User: The target is an HTH cro/C1-type domain-containing protein from Treponema.

Target sequence: MGSTFRQNLKDELSFQGMTVKELSAKTGIPKPTLDCYLSSRETMPPASAAVRIAQALKVSVEFLVTGGETRKTETLLNELKYKSVKDILADLLKLDENTLTYIRPMIHAAVEAQEGRAVAEKKSPTYGPDSDK

Starting binder: SLTIEDVISRKLNVSKLFKELKEKAKDEELKKEIEEIAEIFRDIFNYYFKNFDKMSKEEQKEVIEIMEEIFYDMREYIKFFREAVEKEEEEAQ

Folding the sequences together gives this model.
């Protein structure tokens, strides 16, 4: 089931650390009216109120109504990792092919060394070992 | 577009939300996942903002726009982890 305006508004207030009282001050909408939009009755605001709420939160009205696009957790983690090494990638892209041929095995060896440490940590014995397999 | 003050305020609150979720989580693997994402988020913020005041205005705008995309992603992670913690609480009953 898609998200509701009520749930999206609750989530965004939580995300920004903003109280309903603060939203009331920023939008000029009375707090009891905002409480109605947040209630389990899921009262939909009129378009003018939705615009004022979106402007105060600096999000689109569409985001409050639909909740935006859902992303897969694995894709997000890969994107964050890319962003954390972007400058290293830029330097690699400047290298010529001869230099890259020299560097590739060093990168692979570093990865293998790191993976070997991770495997060794997971194989810490409790009892019965096992198995070396 | 967000101001730098908005970015700092949201960064602080996101860090608080991850800390609260980690404390509520019972499963050690879930705790580790929450902490991993929180560390990546802090690392990305520090990477882009360590020299913010030395950047040109165009570079500052680009970094803020990148951070807006990161906040979108953090909303999805917080939602995902909140749902996972709630399922743990239901199963514990």

All structures and binding outcomes here are computed, not measured.

In the binder, Asn13 hydrogen-bonds to the backbone of target Ser14 and Phe15, and Tyr77 to that of target Thr73 and Leu77. Does changing asparagine 13 to proline and tyrosine 77 to tryptophan sacrifice binding strength?

Model: No, predicted strength is about the same, and the starting design remains the incumbent. The binder shifts, with Pro13 against target Phe15, Gln16 and Gly17, and Trp77 making no lasting contact. New packing may offset the lost hydrogen bonds.

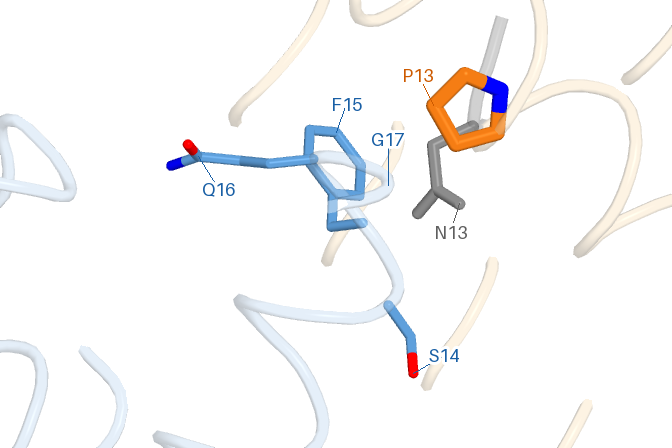
Asparagine 13 to proline near target Ser14 to Gly17, with the old side chain gray, the new one orange and the target blue. Throughout, dashed lines are the polar contacts of just the one model drawn; the text counts only contacts that most of the models share.

User: Is the binder improved by aspartate 43 to glutamate, in helix 2, with tyrosine 77 to glutamine, in helix 3? Asp43 has no steady contact, while Tyr77 has those backbone bonds.

Model: It appears so; predicted binding improves, making this the incumbent. Neither new residue holds onto the target, and the shifted binder loses some packing, so the contacts don't explain the gain.

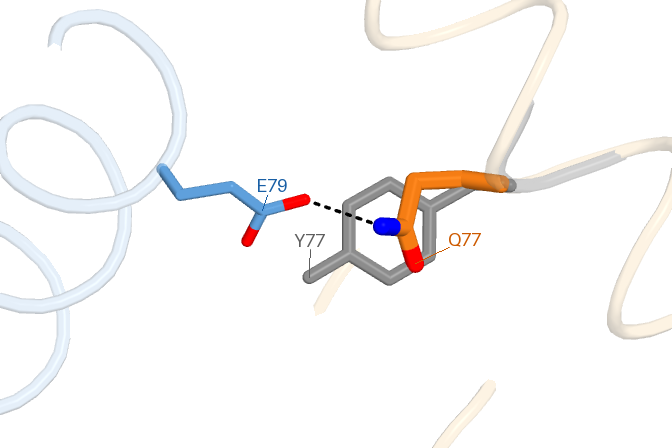
Tyrosine 77 to glutamine, with target Glu79.

User: Neither Ile44 nor Ile70 steadily touches the target in this incumbent. Would you keep or drop a variant changing isoleucine 44 to tyrosine and isoleucine 70 to tyrosine?

Model: Drop it; predicted binding suffers greatly, and no reliable pose emerges. Two bulky rings may crowd the binder's helices or the interface.

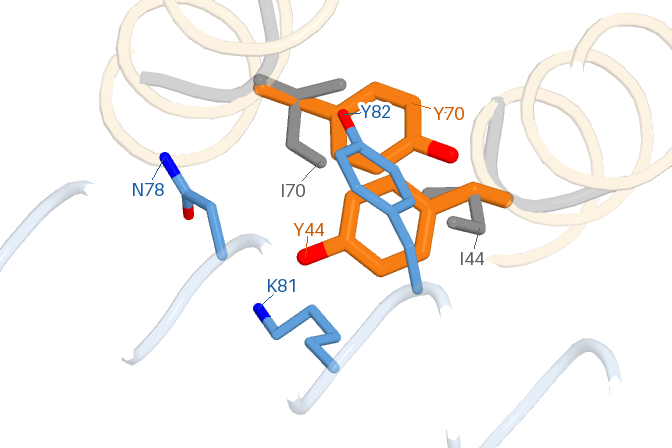
Isoleucines 44 and 70 to tyrosine, with target Asn78, Lys81 and Tyr82.

User: Would isoleucine 66 to valine and glutamate 76 to aspartate help or hurt the interaction? Both helix 3 residues lack stable target contacts.

Model: They hurt, in the prediction. The binder moves, Val66 stays clear, and Asp76 only grazes target Gly67, Glu69 and Arg71. Both side chains are shorter, but the contacts offer no clear cause.

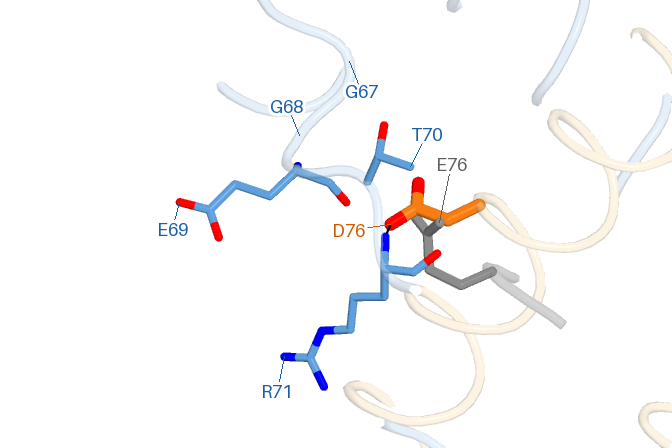
Glutamate 76 to aspartate, with target Gly67 to Arg71.

User: Binder Arg10 rests on target Gln16 and bonds to Leu57's backbone. Binder Arg75 forms a salt bridge with target Glu12 and lies against Phe15 and Phe63. With arginine 10 to lysine and arginine 75 to glycine, should we expect improvement?

Model: No, expect a steep decline, with no dependable placement of the binder. Lysine keeps the charge but has fewer hydrogen-bond donors, while glycine removes a side chain and can loosen a helix. Either could be responsible.

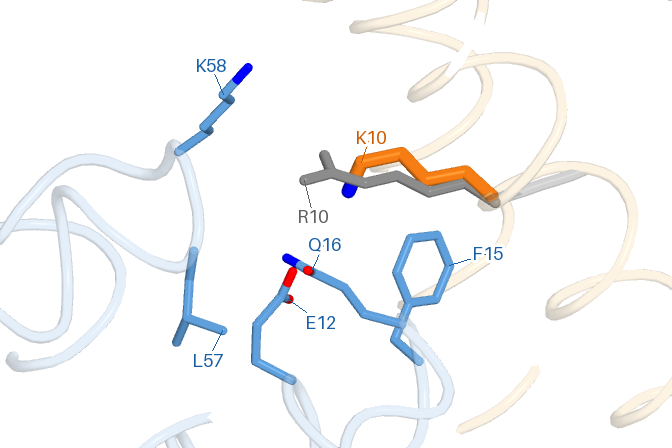
Arginine 10 to lysine, with target Gln16, Leu57 and Lys58.

User: Does tyrosine 48 to arginine with glutamate 76 to arginine sacrifice binding strength? Neither binder residue currently makes a steady contact.

Model: No, predicted strength improves, and this becomes the incumbent. Arg48 forms a salt bridge with target Glu79 and leans on Tyr82, while Arg76 brushes target Arg71 and Thr73. Binder Ile44, Ile66 and Glu69 also gain packing. The new charge pair is a plausible contributor, though the substitutions aren't separated.

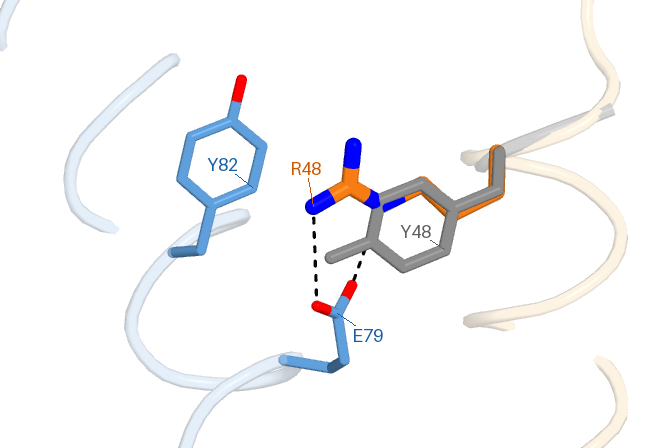
Tyrosine 48 to arginine, with target Glu79 and Tyr82.

User: Is the binder improved by arginine 48 to methionine and glutamate 83 to tyrosine? Arg48 has that salt bridge, and binder Glu83 has no regular partner.

Model: It appears not; predicted binding worsens sharply, and the pose becomes uncertain. Uncharged methionine cannot form a salt bridge with target Glu79, which may matter, though the tyrosine could contribute.

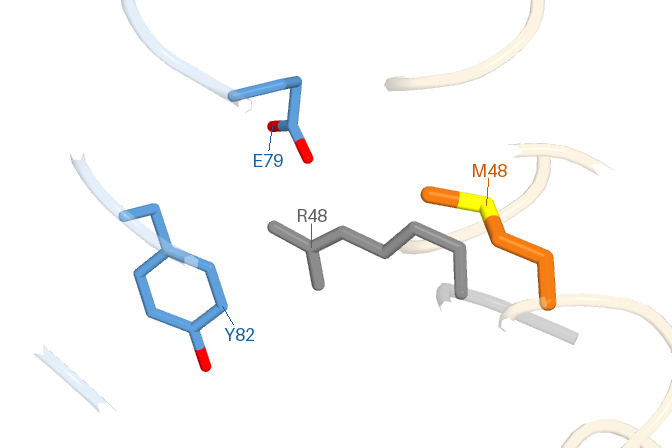
Arginine 48 to methionine, with target Glu79 and Tyr82.

User: Would you keep or drop arginine 48 to lysine with arginine 76 to isoleucine? The first pairs with target Glu79, and the second skims target Arg71 and Thr73.

Model: Drop it; modelled binding suffers. Lys48 turns to target Ser84 and Asp87, and Ile76 settles against target Phe63, Gly68 and Thr70. The binder shifts and loses contacts with target Leu57 and Lys58, which may outweigh the new ones.

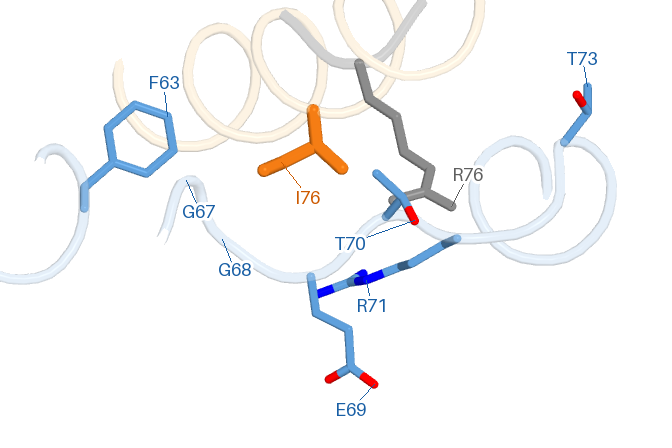
Arginine 76 to isoleucine, with target Phe63, Gly68 and Thr70.

User: Binder Tyr47 lies along target Tyr82, Lys83 and Lys86, hydrogen-bonding to the last, and binder Phe71 touches target Phe15. Would tyrosine 47 to tryptophan and phenylalanine 71 to isoleucine help or hurt?

Model: They are predicted to hurt badly. Both keep their neighbors, but the Lys86 bond disappears, as do bonds from binder Arg10 to target Gln16 and binder Asp73 to target Leu76. The tyrosine hydroxyl, or an aromatic partner for Phe15, may be hard to replace.

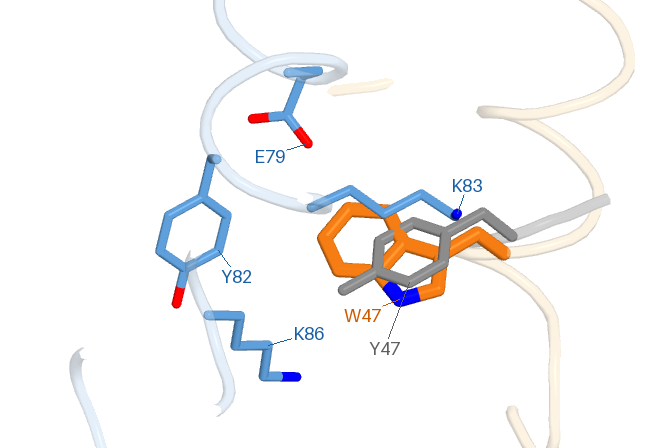
Tyrosine 47 to tryptophan, with target Tyr82, Lys83 and Lys86.

User: Binder Ile44 now sits against target Leu76, Glu79 and Leu80, while binder Glu83 has no steady contact. Should isoleucine 44 to leucine with glutamate 83 to lysine improve things?

Model: No, expect a decline. Leu44 touches target Leu80 and Ser84, giving up Leu76 and Glu79, and the new lysine finds no partner. Isoleucine's branching may fit this patch better.

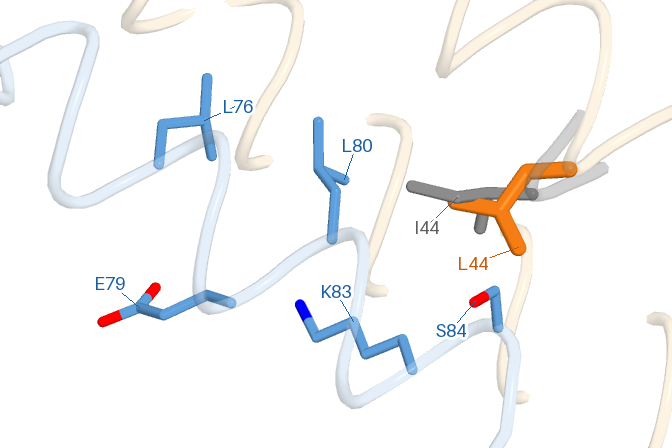
Isoleucine 44 to leucine, with target Leu76, Glu79, Leu80 and Ser84.

User: Does glutamate 29 to asparagine with glutamine 77 to tyrosine sacrifice binding strength? Neither binder residue stays in contact with the target.

Model: No, predicted strength improves, giving a new incumbent. Asn29, in helix 2, makes no steady contact, and the restored Tyr77 only lightly meets target Leu76 and Leu77. So little contact leaves the gain unexplained, but it suggests that removing tyrosine need not have caused the earlier improvement.

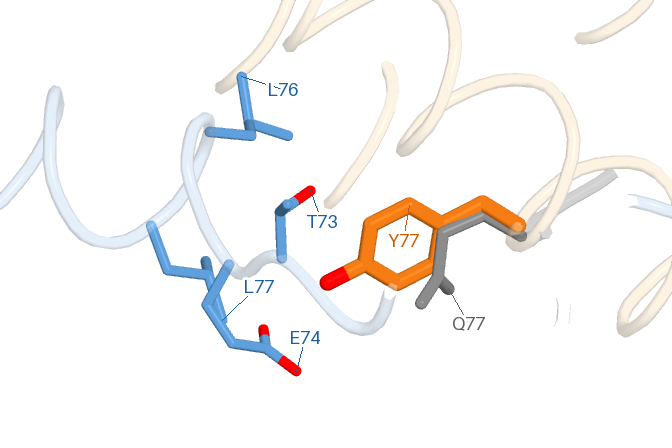
Glutamine 77 to tyrosine, with target Leu76 and Leu77.

User: Binder Leu17, in helix 1, touches target Phe15, and binder Ile70 now meets target Thr75 and Leu76. Is the binder improved by leucine 17 to alanine and isoleucine 70 to valine?

Model: It appears not; predicted binding is far worse, with no convincing pose. Both substitutions trim hydrophobic side chains, probably leaving gaps at the interface.

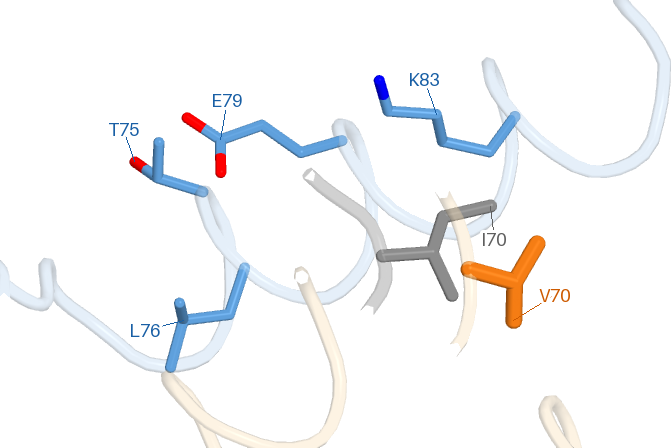
Isoleucine 70 to valine, with target Thr75 and Leu76.

User: Would you keep or drop leucine 17 to serine with glutamate 43 to leucine? Leu17 covers target Phe15, and Glu43 now forms a salt bridge with target Lys83.

Model: Drop it; predicted binding falls steeply, and the binder's position is unresolved. Small, polar serine is a poor partner for an aromatic ring, and leucine cannot balance lysine's charge. Either loss might suffice.

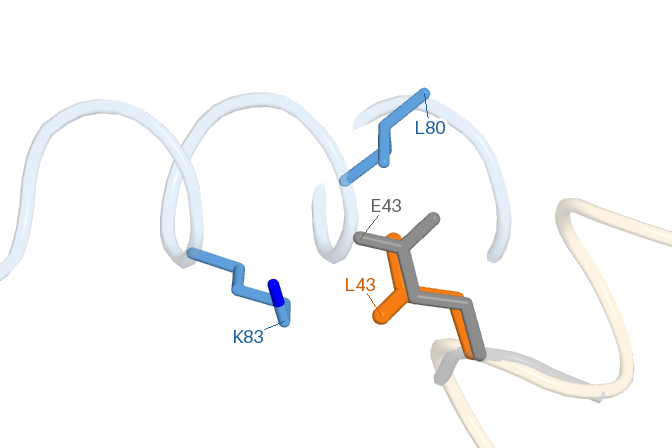
Glutamate 43 to leucine, with target Leu80 and Lys83.

User: Binder Ile44 contacts target Leu76, Glu79, Leu80 and Lys83, and binder Met74 spans target Phe15 and Leu76. Would isoleucine 44 to valine and methionine 74 to tyrosine help or hurt?

Model: They hurt greatly in the model. Val44 retains only Glu79, and Tyr74 only Leu76. Valine seems too short to reach the leucines, and a rigid ring may not bridge two surfaces as flexible methionine does.

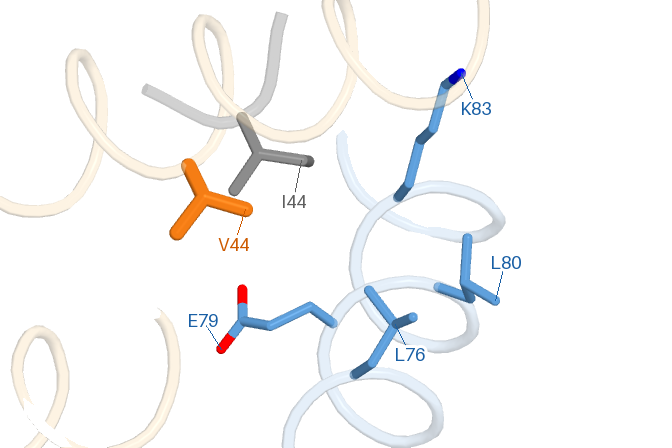
Isoleucine 44 to valine, with target Leu76, Glu79, Leu80 and Lys83.

User: Binder Leu2, in the opening loop, leans on target Lys58, and binder Glu69 hydrogen-bonds to target Thr75. If we introduced leucine 2 to alanine and glutamate 69 to asparagine, should we expect improvement?

Model: No, expect a large decline, without a trustworthy pose. Both replacements are shorter and may fall short of their partners.

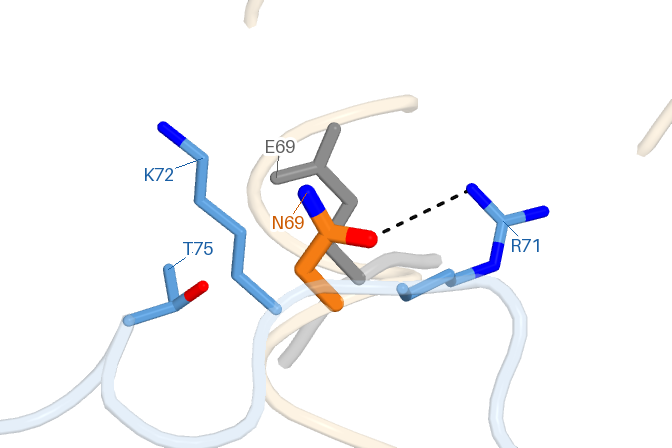
Glutamate 69 to asparagine, with target Arg71, Lys72 and Thr75.

User: Does arginine 10 to lysine with isoleucine 40 to valine sacrifice binding strength? Arg10 bonds to target Gln16 and Leu57's backbone, and Ile40 rests on target Leu76 and Leu80.

Model: Yes, much predicted strength is sacrificed, and no pose is reliable. A second decline with Lys10 suggests charge alone is insufficient there, though valine may also loosen the packing against the leucines.

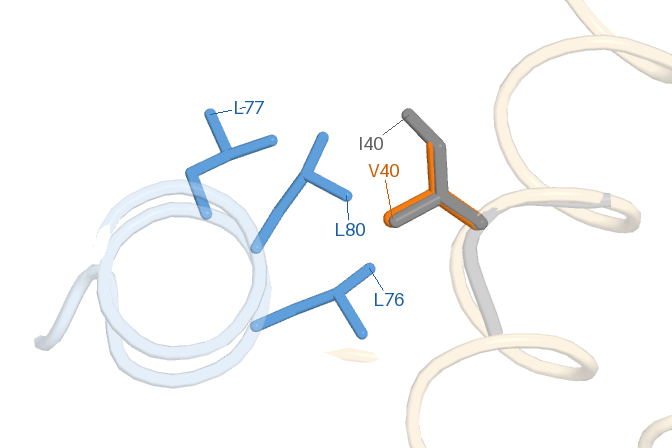
Isoleucine 40 to valine, with target Leu76, Leu77 and Leu80.

User: Is the binder improved by arginine 10 to serine and arginine 75 to methionine? Arg10 has those same bonds, and Arg75 still meets target Glu12, Phe15 and Phe63.

Model: It appears not; computed binding is much worse, with no settled arrangement. Serine probably lacks the reach, and methionine could cover the rings but cannot pair with Glu12. Arg75 has only changed alongside Arg10, so its own importance remains uncertain.

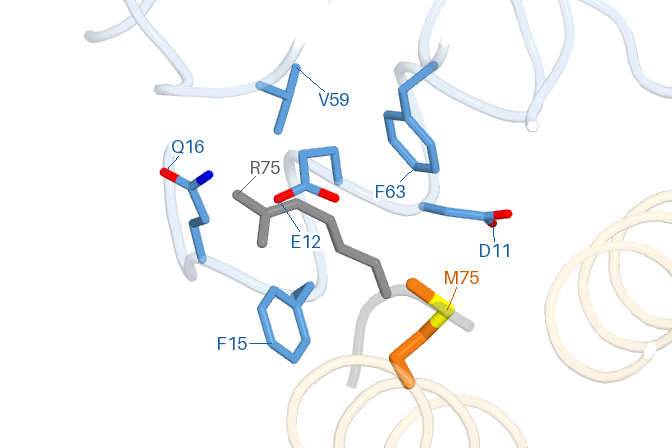
Arginine 75 to methionine, with target Glu12, Phe15 and Phe63.

User: Would you keep or drop arginine 10 to glutamate with tyrosine 47 to phenylalanine? They currently bond to target Gln16 and Leu57, and to target Lys86, respectively.

Model: Drop it; predicted binding suffers heavily, and the model cannot place the binder confidently. Glutamate cannot donate arginine's hydrogen bonds, and phenylalanine lacks tyrosine's hydroxyl. Both positions have declined in other pairings, so either may be to blame.

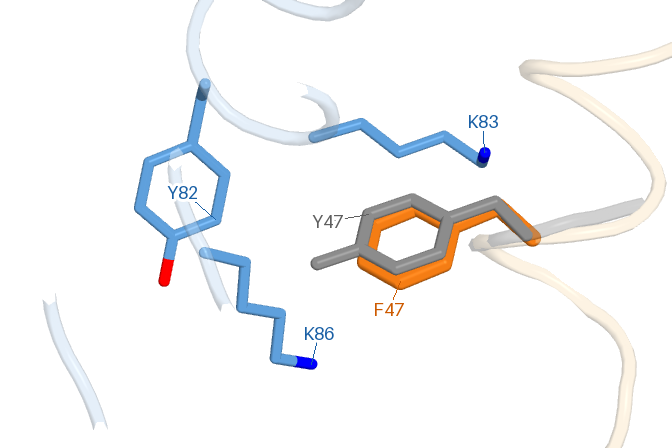
Tyrosine 47 to phenylalanine, with target Tyr82, Lys83 and Lys86.

User: Binder Phe71 touches target Phe15, and binder Asp73 bonds to target Thr73 and the backbone of Thr75 and Leu76. Would phenylalanine 71 to leucine and aspartate 73 to glutamate help or hurt?

Model: They hurt severely, by prediction. Glu73 keeps those bonds and adds one to target Glu74's backbone, and Leu71 still touches Phe15. However, binder Leu17 and Met74 both lose Phe15, suggesting that the cluster around this ring matters more than an extra hydrogen bond.

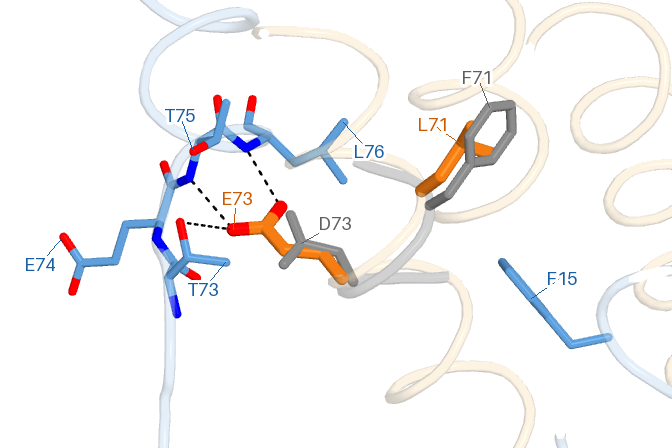
Phenylalanine 71 to leucine and aspartate 73 to glutamate, with target Phe15 and Thr73 to Leu76.

User: Which design comes out best, and what does this target want?

Model: The best carries glutamate 29 to asparagine, aspartate 43 to glutamate, tyrosine 48 to arginine and glutamate 76 to arginine, with Tyr77 restored. It is predicted to bind far better than the start, with a confidently modelled interface.

Final binder: SLTIEDVISRKLNVSKLFKELKEKAKDENLKKEIEEIAEIFREIFNYRFKNFDKMSKEEQKEVIEIMEEIFYDMRRYIKFFREAVEKEEEEAQ

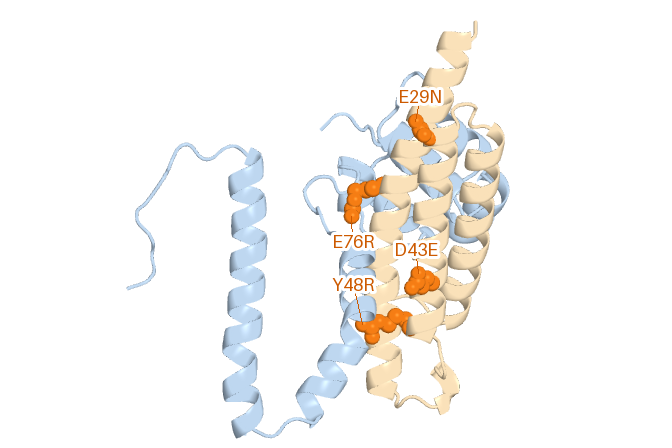
The final complex, with the target pale blue, the binder pale orange and side chains that differ from the start as orange spheres.

The predictions favor close hydrophobic packing in two places. Target Phe15 is surrounded by binder Val14, Leu17, Phe71, Met74 and Ile78, with an aromatic ring apparently preferred at 71. The target helix bearing Leu76 and Leu80 suits isoleucines at binder positions 40, 44 and 70.

Around these patches, they favor matched polar partners. Binder Arg10 bonds to target Gln16 and Leu57, and binder Arg75, Arg48, Glu43 and Asp6 pair with target Glu12, Glu79, Lys83 and Lys58, respectively. Binder Tyr47 offers its hydroxyl to target Lys86, while binder Glu69, Asp73 and Arg76 bond along the target's Arg71 to Leu76 stretch.

The predictions disfavor shrinking the hydrophobic side chains, putting tyrosines at binder positions 44, 70 or 74, and replacing Arg10 or Arg48, even with lysine. Because every variant paired its substitutions, these preferences for single positions remain inferences.